Mutating a nanobody against a MarR family regulator

The target is a MarR family winged helix-turn-helix transcriptional regulator from Actinomycetes.

Target sequence, possibly a single domain: MDVPREDPASTADTTPPLTRRVGYVLKQALGLMRARMDEDLRPHGLTVPQYACLELLHGPADESPLELTNAELARGAFVSAQSMNQVVKTLHDRGLVERPAESVSGRRQPVRLTAAGRAAVTAAQGEVRAIEKRMLAPLTAAEGEATVAALTAMVAALHERPD

Starting nanobody, numbered sequentially along the chain: QVQLVESGGGLVQAGGTLKLSCAASGSLSGIISMAWYRQAPGKQRELVASISDGGFTIYADSVKGRFTISKDNAENTLYLRMNSLKPEDTAVYYCKALRLPRFELYDYWGQGTQVTVSS

The predicted pose of the binder on its target:
Amino acid sequence: MDVPREDPASTADTTPPLTRRVGYVLKQALGLMRARMDEDLRPHGLTVPQYACLELLHGPADESPLELTNAELARGAFVSAQSMNQVVKTLHDRGLVERPAESVSGRRQPVRLTAAGRAAVTAAQGEVRAIEKRMLAPLTAAEGEATVAALTAMVAALHERPD
Amino acid sequence: QVQLVESGGGLVQAGGTLKLSCAASGSLSGIISMAWYRQAPGKQRELVASISDGGFTIYADSVKGRFTISKDNAENTLYLRMNSLKPEDTAVYYCKALRLPRFELYDYWGQGTQVTVSS
Repeated sequence: MDVPREDPASTADTTPPLTRRVGYVLKQALGLMRARMDEDLRPHGLTVPQYACLELLHGPADESPLELTNAELARGAFVSAQSMNQVVKTLHDRGLVERPAESVSGRRQPVRLTAAGRAAVTAAQGEVRAIEKRMLAPLTAAEGEATVAALTAMVAALHERPD
Repeated sequence: QVQLVESGGGLVQAGGTLKLSCAASGSLSGIISMAWYRQAPGKQRELVASISDGGFTIYADSVKGRFTISKDNAENTLYLRMNSLKPEDTAVYYCKALRLPRFELYDYWGQGTQVTVSS
């Protein structure tokens, strides 16, 4: 193919079709993952944000406290503060999370799991881990690791490039 | 939380080579990338190179082919090997770590090391 380079803009359009763009494929993968989580969490009586809240509180106890504020939970679950306020209220009413009986003046009011909350997240974790396993099933272990690394690099690139 | 200490800066002749090091310590879990930035007098701080925890690298156009970023995970040390140095590379070079321990991104910066390239 003979393509003269008279105008740099005429050669800059290498944008792939929509269904081949990484941003679009990420949206598709996330959408399917969330739909499966909704389905598989329903028998456990949990919505996706409710499960996310419990899992954030359950978390690895290596370097992080298991007590989080509503604001921290909202950020970790990628939902609005208003949505997380409702999630926490519902989980509290169900006895799955608790707040300190009394707060010190000027202190944040963190949320933590009850024993029932720990049992609920533990019972549901298998469903969510199975979805992760299914998403990775067509990949070798090396390909799966490379996928996580690439996505992590994209997170860093979007963060580090703005002035 | 994360402490970064740069070393290896100094005065070098144009065309020369220099290797910068950045030793990281503290709460290192959740670091997803490390980077070198530089700031020349009167200029804004700019990205020189970054490396993700999976080994993907980004270089500024002005340093591609001359600079190499690398990381020793066992020693928690970031390197920048700078070849074919030019007076335009004169700047304070900063190490940066990007950490995502749970759900928020945190930037940690070193104090910087001066690199001066004489013509």

All structures and outcomes here are computed from models of the binding interface, and none is measured.

1. Is there any binding penalty from S27L, I32Y and L105P? The binder's Ser27 has no steady partner, while Ile32 rests on target Thr152 and Leu105 on target His159. Yes, a penalty is predicted, so the starting design remains the incumbent. The variant cannot be placed reliably on the target. Tyrosine may crowd its site, or proline may distort the binder's CDR3 loop.

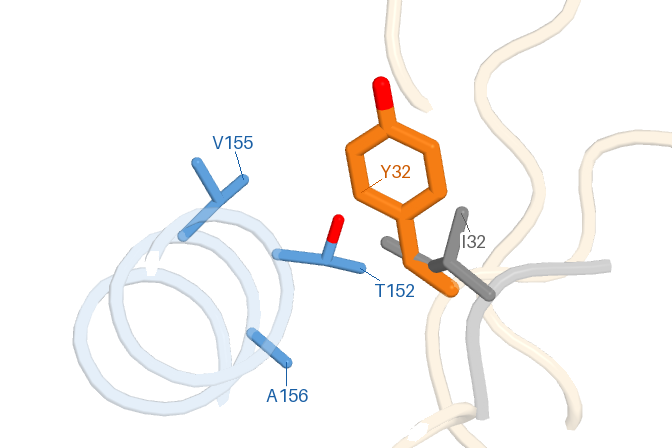
I32Y near target Thr152, Val155 and Ala156, with the old side chain gray, the new one orange and target residues blue. Each close-up shows one of several predicted models, with close polar atoms joined by dashes; the text follows the consensus of the predictions, so the two can differ.

2. Tighter or looser binding after S50G and L105Q? The binder's Ser50 makes no lasting contact, and Leu105 lies against target His159. Looser, by prediction, with no dependable binding arrangement. Polar glutamine may cover the histidine ring less well than leucine, though the glycine could also contribute.

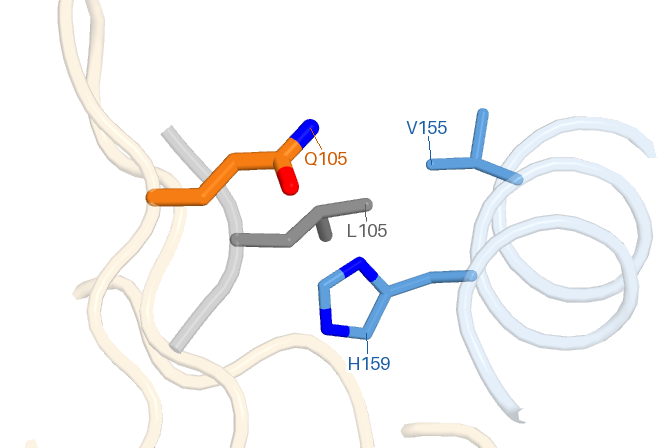
L105Q beside target Val155 and His159.

3. Which way do S29T, L98M and F103Q shift affinity? The binder's Ser29 has no regular partner, Leu98 touches target Ala156 and His159, and Phe103 meets target Glu72, Arg75 and Gly76. Downward; predicted affinity drops steeply, and the variant's placement is uncertain. Losing a hydrophobic side chain at 103 is a plausible cause, but the three mutations cannot be separated.

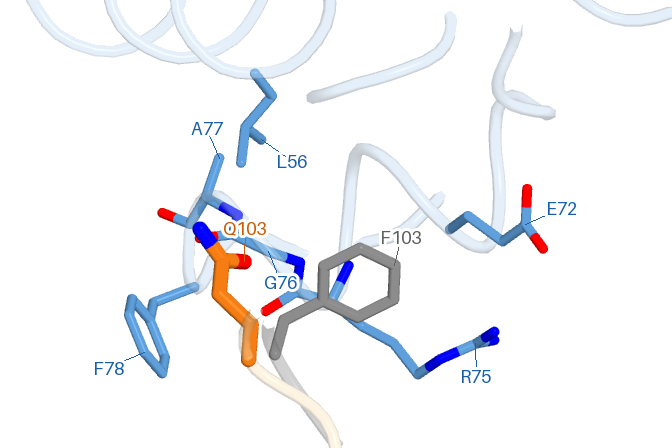
F103Q, overlaid on the incumbent's pose, near target Leu56, Glu72, Arg75 and Gly76.

4. Does binding get worse or better with L98I, where the binder's leucine sits against target Ala156 and His159? Better, the prediction says, and this variant becomes the incumbent. Ile98 keeps both partners and adds target Glu160. Binder Ile32, Tyr37 and Leu105 gain contact with target Ala156, Glu160 and Val155 respectively, while binder Ser33 loses its hydrogen bond to Glu160. Branching nearer the backbone probably suits the end of this target helix.

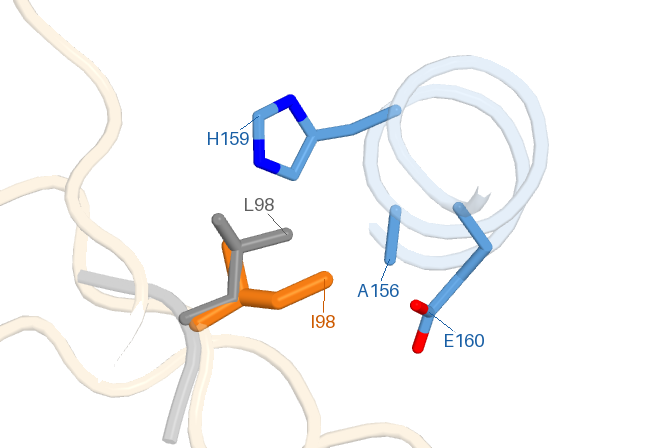
L98I with target Ala156, His159 and Glu160.

5. Do F56N, I98K and D107S carry any binding penalty? The binder's Phe56 covers target Ala149, Ala150 and Ala153, Ile98 touches target Ala156, His159 and Glu160, and Asp107 leans on and hydrogen-bonds to that histidine. Yes, a large one is predicted, and no convincing complex emerges. Polar or charged groups at two hydrophobic positions, along with a shorter residue at 107, may undo several contacts at once.

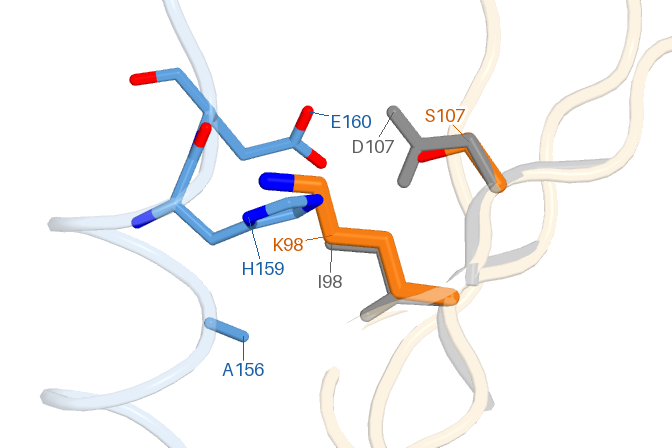
I98K and D107S, overlaid on the incumbent's pose, near target Ala156, His159 and Glu160.

6. Is binding tighter or looser after D107T, which replaces the binder aspartate that touches and hydrogen-bonds to target His159? Looser, as modelled. Thr107 bonds to the backbone of His159 and forms a backbone-to-backbone bond with target Arg161. The nanobody shifts, bringing its Phe56 onto target Glu145 and Ala146 but separating its Tyr37 from target Glu160 and its Ile32 from target Ala156. Aspartate may help hold a more favorable orientation.

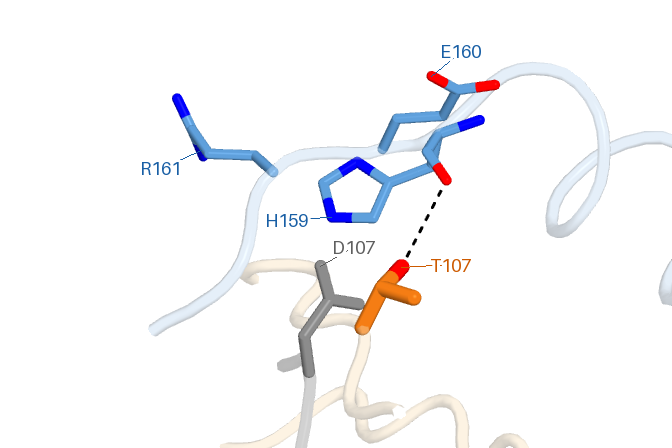
D107T with target His159, Glu160 and Arg161.

7. In which direction do R99Q and L105F move affinity? The binder's Arg99 has no steady contact, and Leu105 lies on target Val155 and His159. Upward; affinity is expected to rise, and both mutations join the incumbent. Gln99 stays unengaged, and Phe105 keeps both partners. Binder Ser52 and Arg102 gain hydrogen bonds to the target backbone at Ala149 and Glu67, while binder Ile32 and Tyr37 lose packing. An aromatic ring may cover the valine and histidine better, though neither mutation is tested alone.

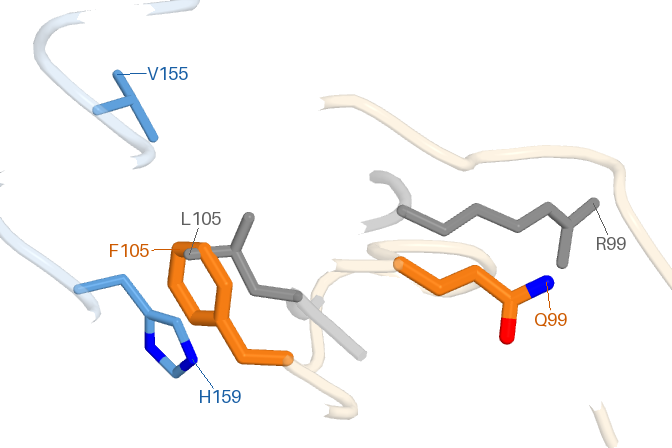
L105F and R99Q, shown with target Val155 and His159.

8. Any cost to binding from F105W and D107S? The binder's Phe105 contacts target Val155 and His159, and Asp107 hydrogen-bonds to the latter. Yes, a heavy predicted cost. Trp105 adds target Ala156, but Ser107 lets go of the histidine, and binder Ser52 loses its hold on target Ala149, Thr152 and Ala153. The missing aspartate, the bulkier ring or both could be responsible.

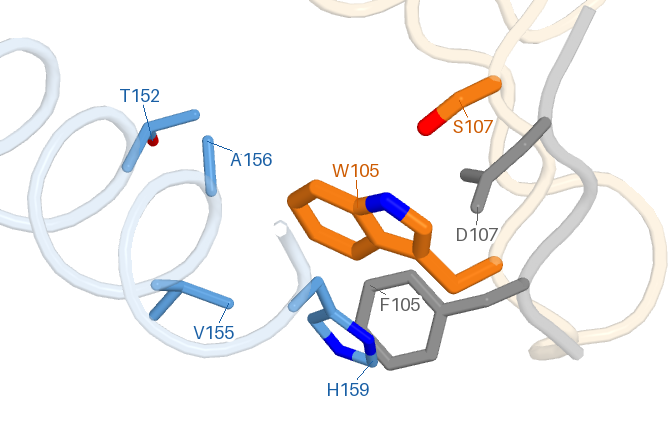
F105W and D107S near target Thr152, Val155, Ala156 and His159.

9. Tighter or looser with G55M, F56Y and F103I? The binder's Gly55 grazes target Ala149, and Phe56 covers target Ala149, Ala150 and Ala153. Its Phe103 now sits among target Leu56, Leu68, Arg75 and Gly76, with a backbone hydrogen bond to Arg75. Tighter, by prediction, and all three are carried forward. Met55 has no steady partner, while Tyr56 and Ile103 keep the same neighbors, minus that bond. The pose shifts, restoring packing by binder Ile32 and Tyr37 while trimming contacts from Ser52 and Ile98. The gain may reflect this overall reseating.

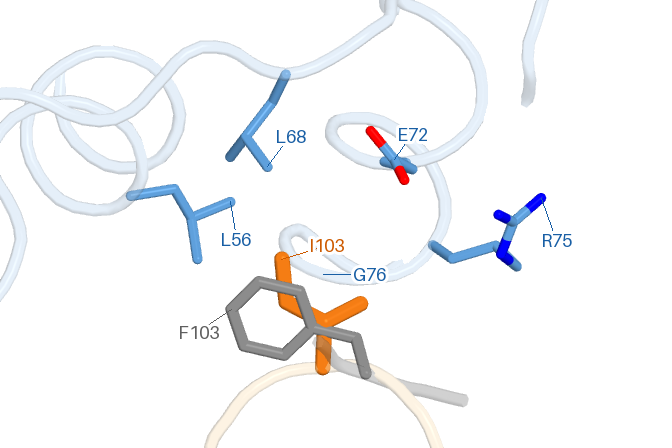
F103I among target Leu56, Leu68, Glu72, Arg75 and Gly76.

10. Where does affinity go with Y56R, Y59R and R102D? The binder's Tyr56 covers the three target alanines, and Tyr59 is unengaged. Its Arg102 touches target Leu56 and Leu66 and hydrogen-bonds to the former's backbone. Sharply downward, in the models. Binder Arg56 misses target Ala153, and neither Arg59 nor Asp102 makes steady contact. A charge probably suits the alanine patch poorly, and aspartate lacks arginine's reach and hydrogen-bond donors.

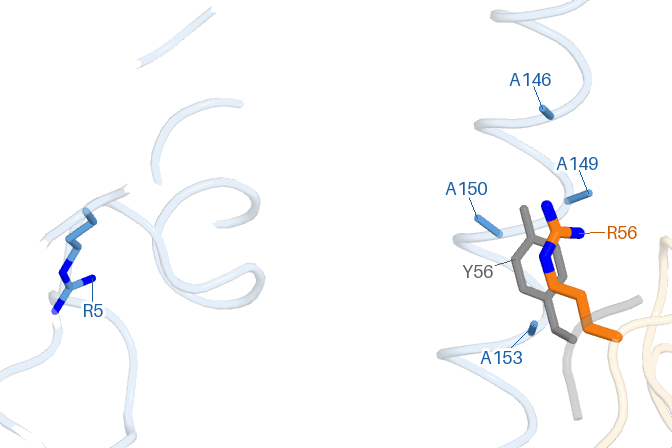
Y56R near target Ala146, Ala149, Ala150 and Ala153.

11. Is binding worse or better with S52W and E104W? The binder's Ser52 touches target Ala153, and Glu104 forms a salt bridge with target Arg75. Much worse, the prediction suggests, and there is no trustworthy pose to inspect. Two bulky rings may simply not fit where smaller, polar side chains do.

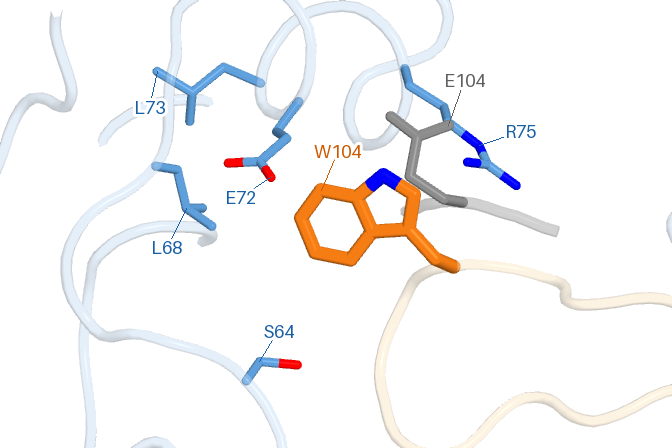
E104W near target Leu68, Glu72 and Arg75.

12. Is there a penalty for D53Y, T57A and E104L? The binder's Asp53 rests on target Ala149, Thr57 has no lasting contact, and Glu104 pairs with target Arg75. Yes, predicted binding suffers badly. Tyr53 meets target Thr152, Ala57 stays unengaged, and Leu104 trades the salt bridge for contact with target Glu72. Binder Arg102 loses its bond to target Leu56 and pairs with target Glu63, while binder Ile103 leaves Arg75. This rearrangement of CDR3 contacts may explain the loss.

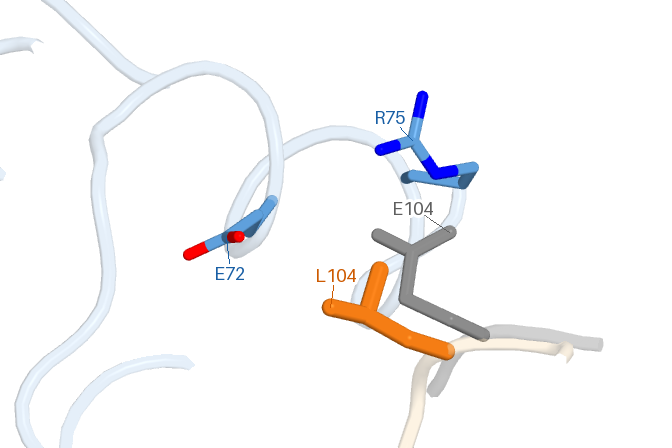
E104L with target Glu72 and Arg75.

13. Does Y56G tighten or loosen binding, given that the binder's tyrosine lies across target Ala149, Ala150 and Ala153? It is predicted to loosen it. Gly56 makes no steady contact, and although binder Met55 moves onto two of the alanines, binder Asp53 and Tyr37 lose packing. Small alanines probably leave a flat, nonpolar helix face that a ring covers well.

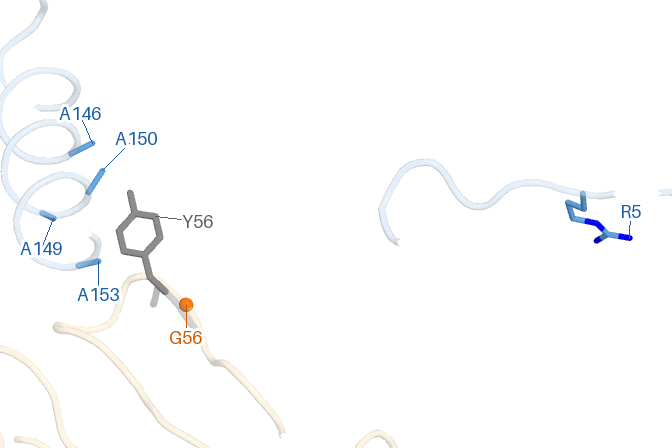
Y56G near target Ala149, Ala150 and Ala153.

14. Which way does R102S shift affinity? The binder's arginine lies against target Leu56 and Leu66 and hydrogen-bonds to the Leu56 backbone. Downward; computed affinity falls. Ser102 holds none of these contacts, which suggests that arginine's length and donor groups are useful here.

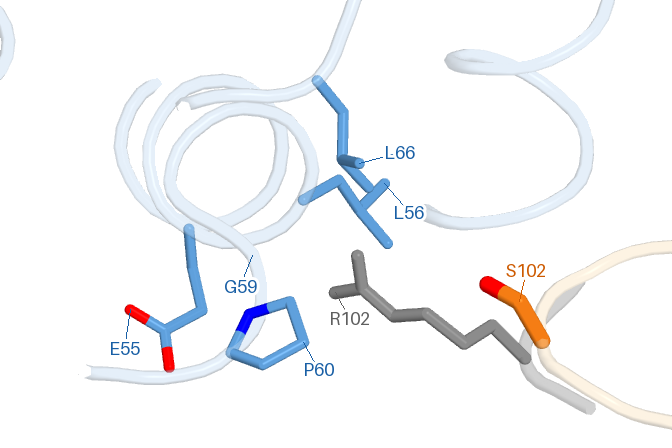
R102S near target Leu56, Gly59, Pro60 and Leu66.

15. Do M55R, Y59V and E104Q make binding worse or better? The binder's Met55 and Tyr59 have no regular partners, while Glu104 forms its salt bridge with target Arg75. Most likely neither; the prediction is about level, and the incumbent stays. Arg55 and Val59 remain unengaged, and Gln104 only brushes Arg75. Binder Asp107 gains a salt bridge with target Arg161, so the old bridge may be either dispensable or compensated.

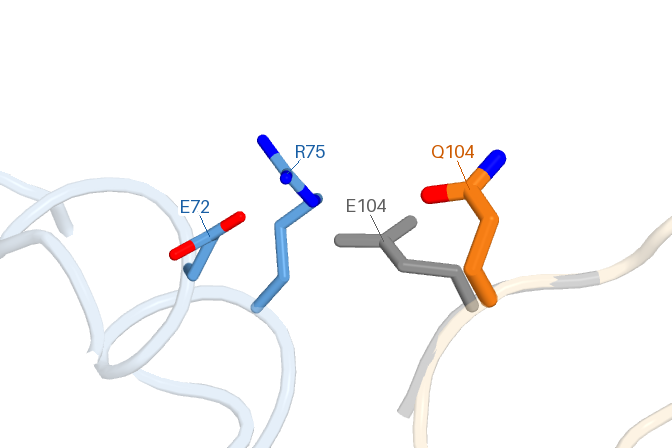
E104Q beside target Glu72 and Arg75.

16. Any binding penalty from Y59F and D107S? The binder's Tyr59 makes no steady contact, and Asp107 hydrogen-bonds to target His159. Yes, a severe one is computed, and the binding geometry becomes uncertain. Since the previous variant tolerates valine at 59, losing the aspartate is the likelier cause.

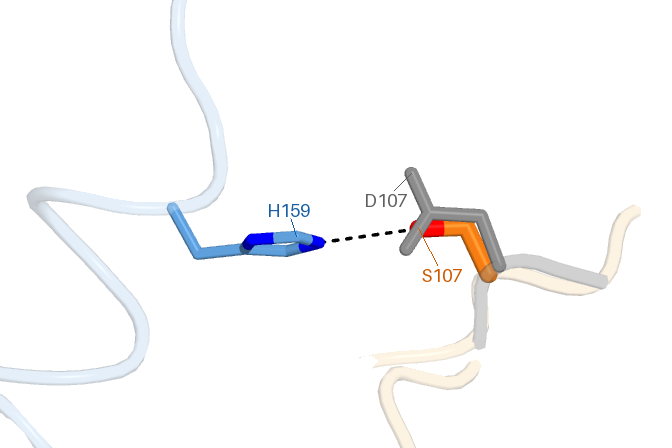
D107S beside target His159.

17. Tighter or looser after G54A, at a binder glycine with no lasting target contact? Neither, really, as modelled, so the incumbent is kept. Ala54 just reaches target Ala149, while binder Asp53 loses contact with it, perhaps an even exchange.

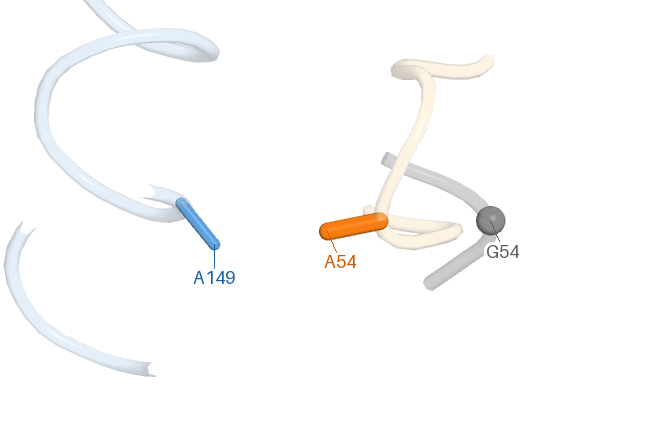
G54A beside target Ala149.

18. In which direction do E104Y and F105N take affinity? The binder's Glu104 pairs with target Arg75, and Phe105 rests on target Val155 and His159. Downward; a large drop is predicted, with no reliable placement. Asparagine probably cannot replace the ring's nonpolar surface, and tyrosine at 104 may add to the damage.

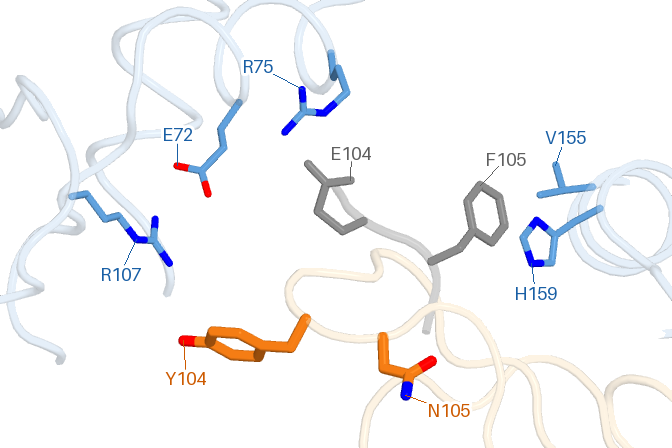
E104Y and F105N, overlaid on the incumbent's pose, near target Glu72, Arg75, Val155 and His159.

The best design carries G55M, F56Y, L98I, R99Q, F103I and L105F. Its interface is modelled with confidence, and it is predicted to bind far better than the starting nanobody.

Final sequence: QVQLVESGGGLVQAGGTLKLSCAASGSLSGIISMAWYRQAPGKQRELVASISDGMYTIYADSVKGRFTISKDNAENTLYLRMNSLKPEDTAVYYCKAIQLPRIEFYDYWGQGTQVTVSS

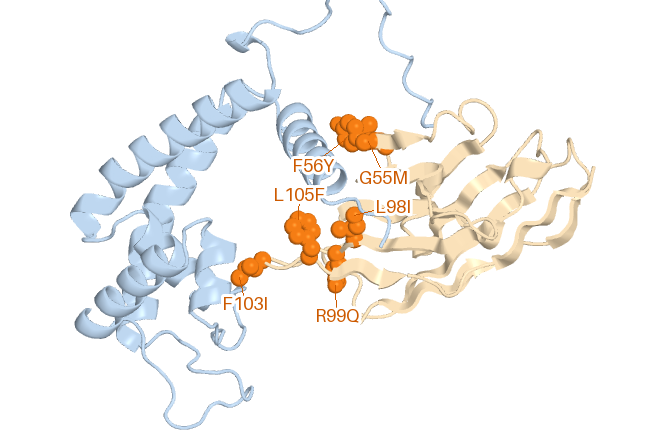
The whole final complex, with the target pale blue, the binder pale orange and side chains that differ from the start as orange spheres.

What, then, does this target want from a binder? The predictions favor nonpolar cover along the target helix from Ala149 to His159: an aromatic ring at binder position 56, isoleucine at 98 and a hydrophobic residue such as phenylalanine at 105. Around the helix end they favor polar partners, above all binder Asp107 for target His159. In the final model, binder Lys96 pairs with target Glu160, and framework residues Tyr37, Arg45 and Trp109 hold the target's tail from Glu160 to Pro162.

On the second patch, around target Leu56, Leu66, Leu68 and Arg75, the predictions favor a long arginine at binder position 102, a hydrophobic residue at 103 and glutamate at 104, where glutamine also appears tolerable.

They disfavor removing the ring at 56, shortening Arg102 or replacing Asp107, each supported by a single mutation. Evidence from combined mutations is less direct, but it argues against lysine at 98, polar residues at 103 or 105, proline at 105, and bulky hydrophobic side chains at 52, 53 or 104.